# A helical minibinder against CheW

The target was the purine-binding chemotaxis protein CheW from Halobacteroidaceae.

Target sequence: MGTMNQFIVFKLASEEFGVEINKVQEILKPQPVTKLPQAAGFIEGITNLRGDIITIIDLRKRLDFPLNDQGEDRILVVKINDIDVGFVVDDASEVIRIEEEQIAAPKKGIAGIKTEYLEGIAKLKERLIIILDLDKILSTEDQIKIEEIAENHQ

Starting binder sequence: HLSKEERERLKLKKKLEDFVDSARISFILITDKHQYIMEKGDKKELKKLKKFLRKYAKHVKENKQKIIDLGEFPQSVIDFLQEAIDVYEEFLKQ

The two are predicted to dock like this:
């Protein structure tokens, strides 16, 4: 049970997304990654973050959003089932409070994203923020592969 | 025509500029997260935050020293990093 009313807002293409603040450990500017040629296309590689090997995943590729090489990318460092993962997004610079009453249950997928990846849709005065469940974006198979990558590159 | 030493200095400066930008955003994240944890009395989340902060605060201290040694950053940056360190160390005592 996390803090349900504070969210990190980030962007993929023209869409705004939110993730619970308790899921995010830190936000980084892009840094060099060690490429893994045989990994899935959405796995950018690995990086050493203060002694820990972190797998870097391009969330735009994972969710089939266009890549924007002209924006200021950010990396959201997230803990998923005791695994630290870095998600590359187009922008992430805002923390906002969203009350549970402002969050509606998703009826169908939004922006081509499967309903199972959504915690809800926040409707603010002039904004619509798609709240993601990052625990569900990576399948069990993906999480096993990511854990193996981290162990093999210690 | 930059020397090898000048190229390495510029690379370090850029790396430290990126660190400062990340540190400012992370300071907001960490302080808001701590406040919410304390309001809820969530001891499990406090323990997780403290585990992260033991490594992260050390990282901030190391980069603050590099920023001081380089001598190319405003005093306000150094002051911010010291404030962040003080706040994180206070969180670790709780």
């Amino acid at each position: 049970m996390g803090t349900m009313n504070q969210f990190i807002v980030f962007k993929l293409a023209s869409e705004e997304f939110g993730v619970e603040i308790n899921k995010v450990q830190e936000i980084l500017k892009p840094q060099p990654v060690t490429k893994l040629p045989q990994a899935a296309g959405f796995i950018e590689g690995i990086t050493n973050l203060r002694g820990d090997i972190i797998t870097i995943i391009d969330l735009r590729k994972r969710l089939d959003f266009p890549l924007n090489d002209q924006g200021e990318d950010r990396i959201l460092v997230v803990k998923i089932n005791d695994i630290d993962v870095g998600f590359v997004v187009d922008d992430a610079s805002e923390v906002i409070r969203i009350e549970e009453e402002q969050i509606a249950a998703p009826k169908k997928g939004i922006a081509g994203i499967k309903t199972e990846y959504l915690e809800g849709i926040a409707k603010l005065k002039e904004r619509l923020i798609i709240i993601l469940d990052l625990d569900k974006i990576l399948s069990t198979e993906d999480q096993i592969k990511i854990e193996e990558i981290a162990e093999n590159h210690q | 025509h930059l020397s090898k030493e000048e190229r390495e200095r510029l690379k370090l400066k850029k790396k430290l500029e990126d660190f400062v930008d990340s540190a400012r955003i992370s300071f907001i994240l960490i302080t808001d997260k701590h406040q919410y944890i304390m309001e809820k009395g969530d001891k499990k989340e406090l323990k997780k935050l403290k585990k992260f902060l033991r490594k992260y605060a050390k990282h901030v201290k190391e980069n603050k020293q590099k920023i001081i040694d380089l001598g190319e950053f405003p005093q306000s940056v150094i002051d911010f990093l010291q404030e962040a360190i003080d706040v994180y160390e206070e969180f670790l005592k709780q």

No binding measurements entered this work, and every structure and effect described is a prediction.

## The binder's first and second helices

The first mutant carried D18E in the binder's first helix. Under this substitution, the interface was predicted to become weaker than that of the reference, meaning the best design so far, here the starting binder. Glutamate keeps the charge of aspartate and lengthens its reach, but neither binder had a reliable pose on CheW, so contacts could not explain the difference.

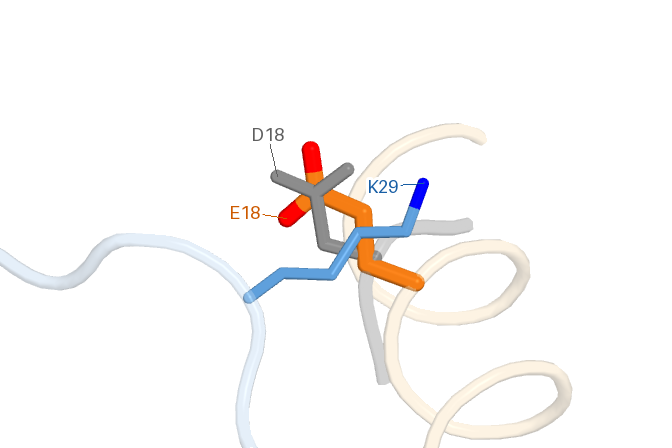
Binder substitution D18E near target K29, with the old side chain in gray, the new one in orange and target residues in blue. Each close-up shows one of several predicted models, with close polar atoms joined by dashes; only those that persist from model to model count as bonds in the text.

The binder with K33Y, also in the first helix, was expected to bind less avidly than the reference. An aromatic ring replaced a flexible, positively charged side chain. The placement on the target remained uncertain, and the loss could not be traced to any interaction.

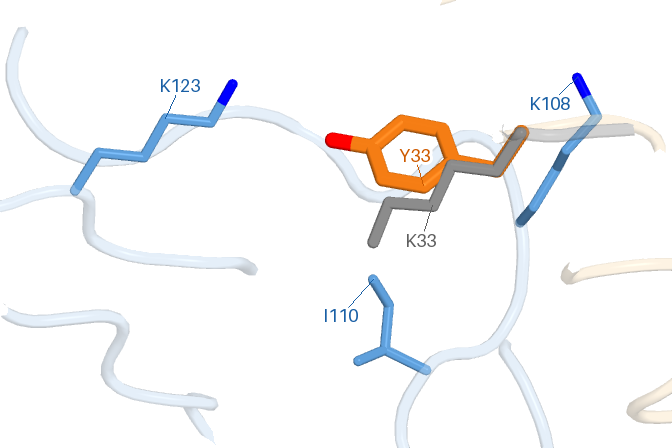
K33Y with target K108, I110 and K123, the old binder laid onto the new pose.

The next mutant combined F52L and H59G in the second helix, and its predicted affinity appeared lower than that of the reference. Both substitutions removed a ring, and glycine tends to destabilize helices. That was a possible cost, but without a trustworthy pose the cause stayed open.

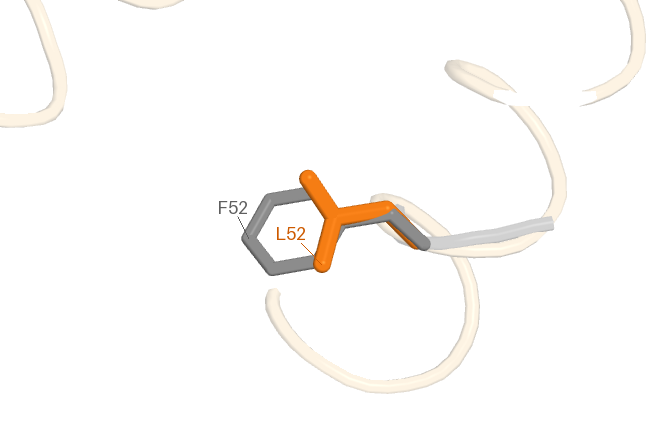
F52L, the old binder laid onto the new pose, with no target residue close enough to be drawn.

Under L29F, in the first helix, the modelled interface became weaker. Phenylalanine preserved the hydrophobic character of leucine in a larger, more rigid shape. Neither version docked convincingly, so a poor steric fit could only be guessed at.

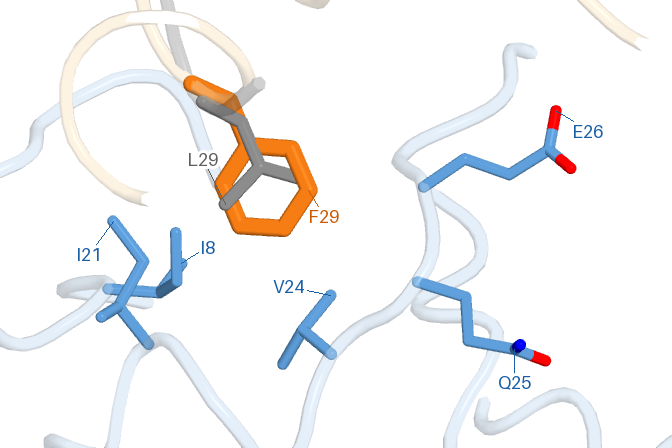
L29F with target I8, I21, V24, Q25 and E26.

The binder with D21N and D32E was expected to bind less avidly than the reference. One acid in the first helix was neutralized and another lengthened, again without yielding a dependable complex. Their effects could not be separated, and the starting sequence remained the reference.

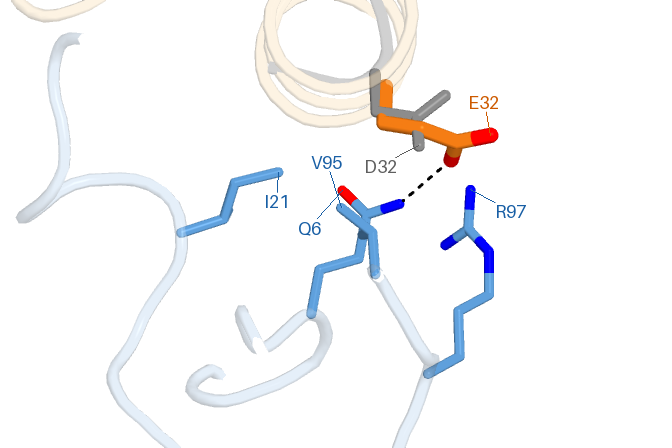
D32E with target Q6, I21, V95 and R97.

## The target strand around I27 and its surroundings

With S26N, in the first helix, the predicted affinity was far higher than that of the reference. The serine version had no settled position on the target. In the mutant, binder N26 lay against target E26 and formed a hydrogen bond to the backbone of target I27, in a strand.

Asparagine reaches farther than serine, and its amide can both donate and accept hydrogen bonds, which suits exposed backbone groups along a strand. Because backbone groups are held in a fairly fixed geometry, this bond plausibly helped set the register of the whole helix. S26N was carried forward.

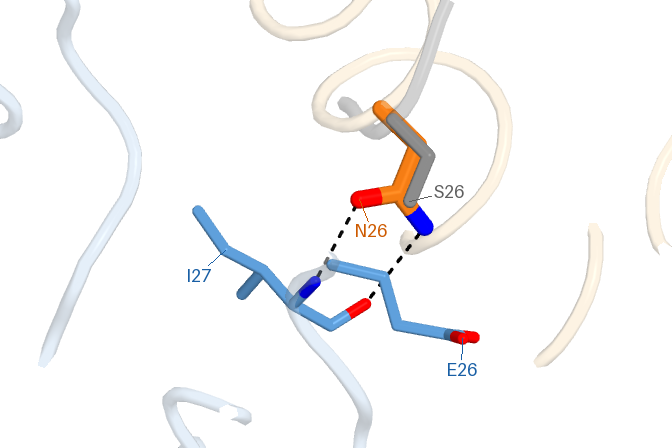
S26N with target E26 and I27.

Under D32S and H59Y together, the interface was predicted to become stronger. Binder D32, in the first helix, had rested against target Q6, whereas S32 only grazed target Q6, I21 and V95. In the second helix, Y59 took over the contact of H59 with R50, in a target loop.

Serine may have helped by removing a charge from beside hydrophobic residues, and tyrosine may have offered the arginine a broader aromatic face. The gain belonged to the pair, and both substitutions entered the reference.

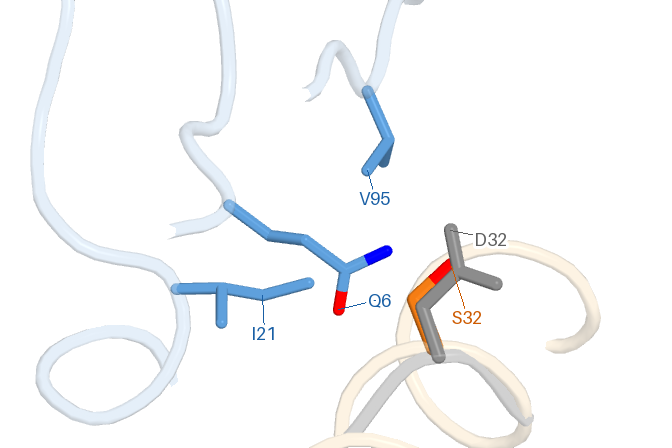
D32S with target Q6, I21 and V95.

The binder with D18W was expected to bind less avidly than the reference. Like the aspartate before it, W18 leaned on K29 in a target loop, but farther along the first helix binder Y36 lost its contact with target N22. The bulky indole may have nudged the helix out of position. Loss of the negative charge beside a lysine could not account for every result at this position, since D18E had kept the charge and also fared worse, albeit in an uncertain pose. D18 was retained.

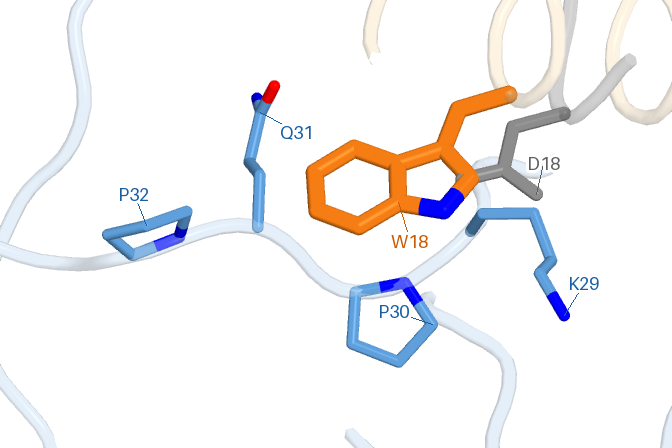
D18W with target K29, P30, Q31 and P32.

A mutant with I25A and I28K, both in the first helix, showed an apparently higher predicted affinity than the reference. The partners stayed the same: binder A25 sat against target I27 and binder K28 against target V95, as the isoleucines had. Elsewhere, binder Y36 gained contacts with target N5 and I21.

Alanine is small and favors helices, while the aliphatic stem of lysine can cover a valine and leave its charge in solvent. Removing the branched side chains perhaps let the helix settle more closely, though neither substitution was tested alone. Both were carried forward.

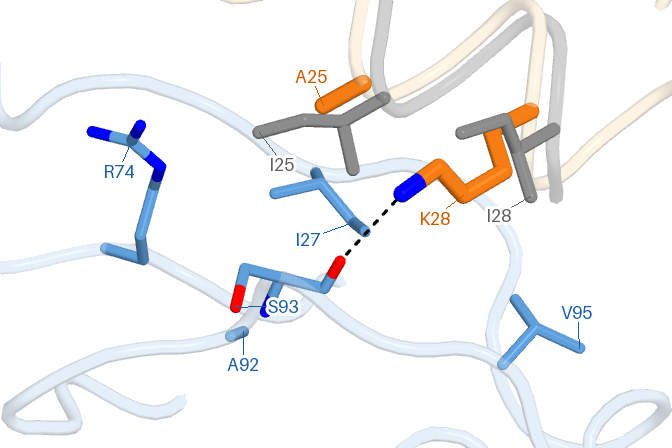
I25A and I28K with target I27, R74, A92, S93 and V95.

## Around target N22

Under E45Q, in the second helix, the modelled interface became neither clearly stronger nor weaker. Binder E45 and Q45 both lay against N22, in a helical part of the target. The side chains are similar in shape and the partner is neutral, so the charge probably mattered little here. The reference kept E45.

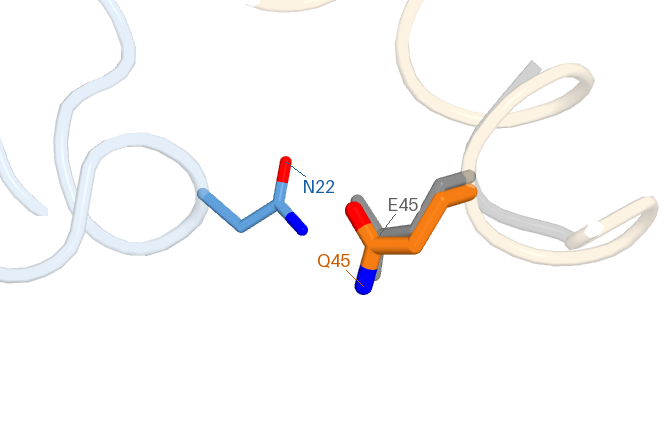
E45Q with target N22.

The binder with Y36R and F52L was expected to bind less avidly than the reference. Binder Y36 had hydrogen-bonded to target N5 while nestling against target N5, Q6, I21 and N22. R36 preserved the hydrogen bond but lost the packing. Binder F52 had rested on target E26, whereas L52 merely brushed target Q25 and E26.

At both positions an aromatic ring seemed to supply a broad contact surface that the replacement lacked. The penalty could not be divided between them, and neither substitution was kept.

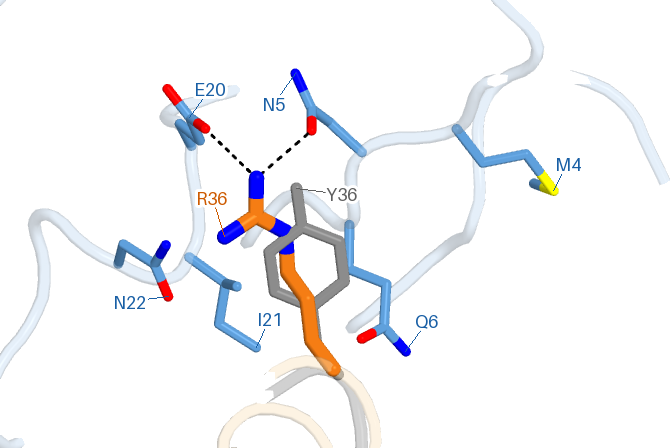
Y36R with target M4, N5, Q6, E20, I21 and N22.

With I37Q, in the first helix, the computed affinity was higher than that of the reference. Binder I37 had hardly reached target N22, but Q37 formed a hydrogen bond with it. An isoleucine side chain has no polar group to offer an asparagine, while glutamine presents a matching amide on a flexible arm. The new bond was the likely source of the gain, and I37Q joined the reference.

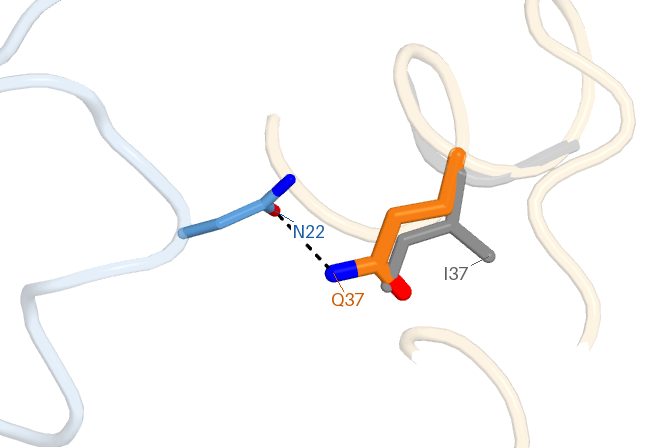
I37Q with target N22.

## Target residues V24 to I27

Under N26D, the interface was predicted to become weaker. Binder D26 still lay against target E26 and still hydrogen-bonded to the backbone of target I27, but it no longer packed against I27, and its negative charge sat close to that of E26. Since aspartate and asparagine are nearly the same size, repulsion was the simplest explanation. Together with the original serine, this suggested that the position needed both sufficient reach and freedom from negative charge. N26 stayed.

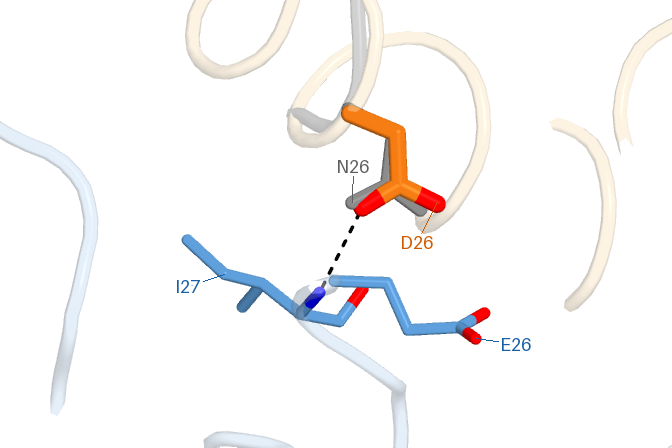
N26D with target E26 and I27.

The binder with K33R and Q35A was expected to bind less avidly than the reference. Binder R33 reproduced the interactions of K33, lying along target I21 and hydrogen-bonding to the backbone of target V24. Binder Q35 had only skimmed target R97, and A35 made no lasting contact with the target. These small differences did not readily explain the loss, and both substitutions were dropped.

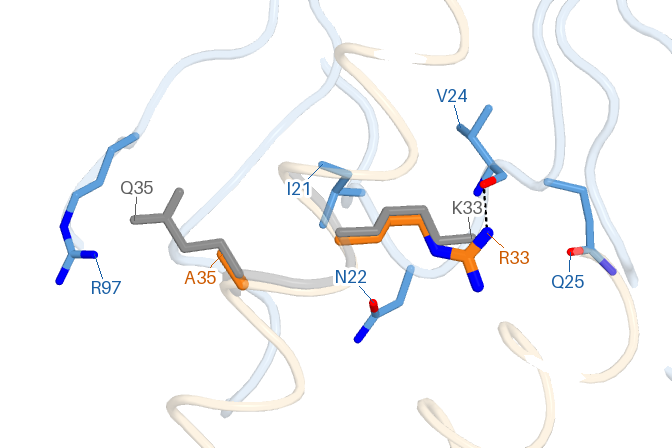
K33R and Q35A with target I21, N22, V24, Q25 and R97.

With F52R, the predicted affinity was far lower than that of the reference. Binder R52 gave up the phenylalanine's contact with target E26, instead lying against target Q25, hydrogen-bonding to it and forming a salt bridge with target D84. Meanwhile, in the first helix, binder K28 and S32 came away from target V95, and binder L29 from target I27.

The new polar interactions may have drawn the binder into a position that spoiled its hydrophobic packing. Both leucine mutants at this position had also fared worse, although each carried another substitution. The results were consistent with a preference for the ring, and F52 was retained.

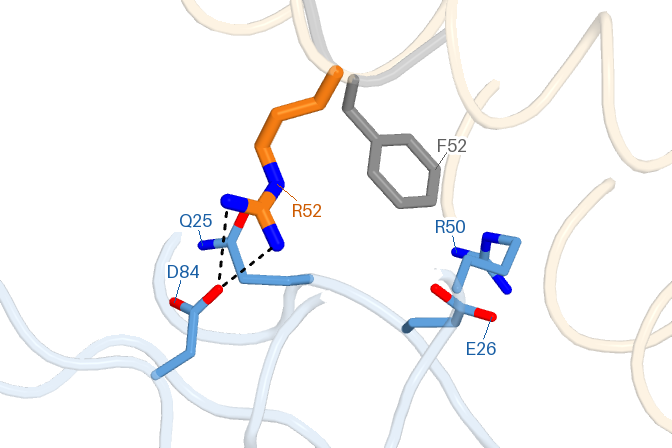
F52R with target Q25, E26, R50 and D84.

## The flanks at target N22, V95, R97 and R50

Under Q35L and Q37K together, the modelled interface became far weaker. Binder L35, like Q35, made only glancing contact with target R97. Binder K37 scarcely reached target N22, and the hydrogen bond made by Q37 disappeared. Other contacts went with it: binder S32 with target V95, binder Y36 with target I21, and binder E45 with target N22.

Lysine can donate hydrogen bonds but cannot accept them, and it may have been a poorer partner for the asparagine. That reading agreed with the gain from I37Q, but a contribution from Q35L could not be excluded. The reference was unchanged.

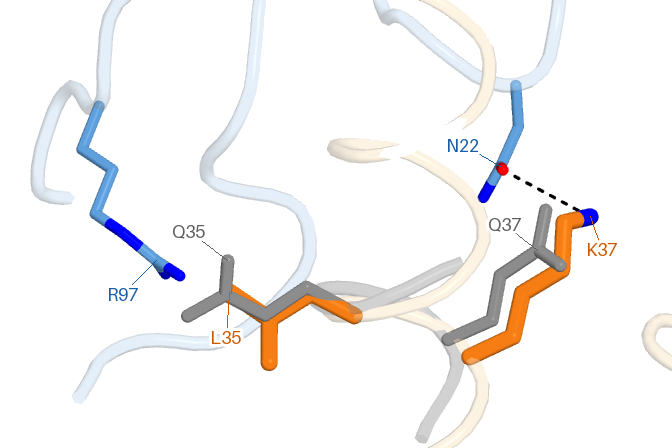
Q37K and Q35L with target N22 and R97.

The binder with S32M and Y59E was expected to bind less avidly than the reference. Binder M32 lay against target V95, as S32 did in the reference, and binder E59 kept the contact with target R50 while adding a salt bridge. However, binder K28 lost its contact with target V95, and binder Y36 its hydrogen bond to target N5.

Methionine may have been too long for its space, propping the helix away, or glutamate may have been a poor exchange for the tyrosine ring. The salt bridge did not rescue the pair, and neither substitution was kept.

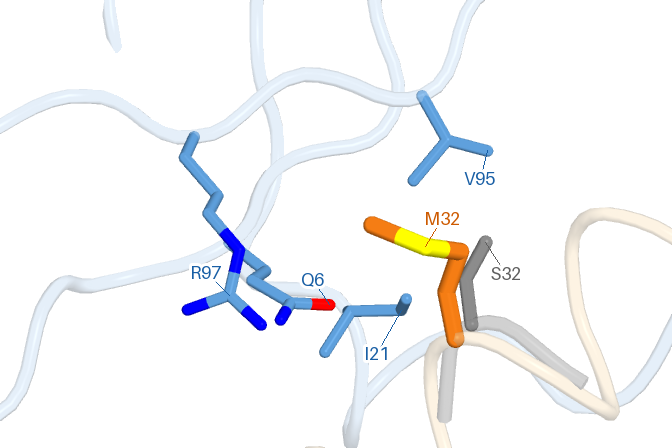
S32M with target Q6, I21, V95 and R97.

## What CheW wants from a binder

The best design overall carried I25A, S26N, I28K, D32S, I37Q and H59Y. It had a confidently modelled interface and was predicted to bind far more strongly than the starting binder.

Final binder sequence: HLSKEERERLKLKKKLEDFVDSARANFKLITSKHQYQMEKGDKKELKKLKKFLRKYAKYVKENKQKIIDLGEFPQSVIDFLQEAIDVYEEFLKQ

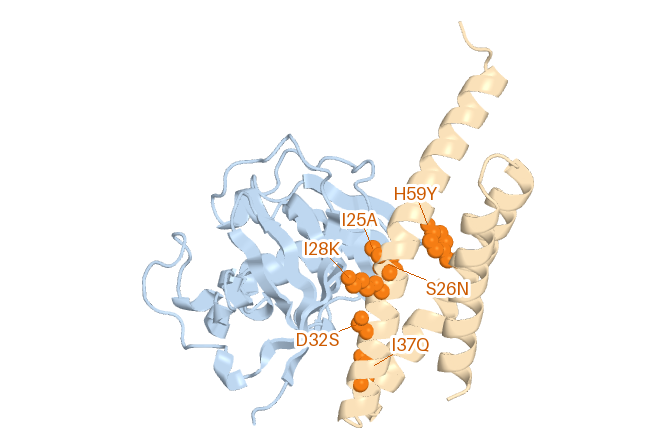
The whole final complex, with the target in pale blue, the binder in pale orange and the side chains that differ from the start as orange spheres.

The predictions favored a helix anchored to the target's backbone, with a neutral amide at binder position 26 bonding to target I27, and binder K33 bonding to target V24. Between them, binder L29 sat among target I8, I21, V24, E26 and I27. Small side chains at binder positions 25 and 32, and a lysine at 28, suited the surface at target I27 and V95, although these were tested only in pairs.

Around target N22, the models favored an aromatic ring at binder position 36 and a hydrogen-bonding glutamine at 37, and accepted either glutamate or glutamine at 45. In the second helix they leaned toward aromatic residues at 52 and 59, against target E26 and R50. The best design also had salt bridges from binder D21 to target R74 and from binder E39 to target R97, and a hydrogen bond from binder S22 to the backbone of target K29, none of them tested in isolation.

The predictions disfavored an acid at binder position 26, larger side chains at 18, arginine at 52 and, less certainly, lysine at 37 or bulk at 32. Above all, they argued against gaining a salt bridge at the cost of the first helix's close fit on the target.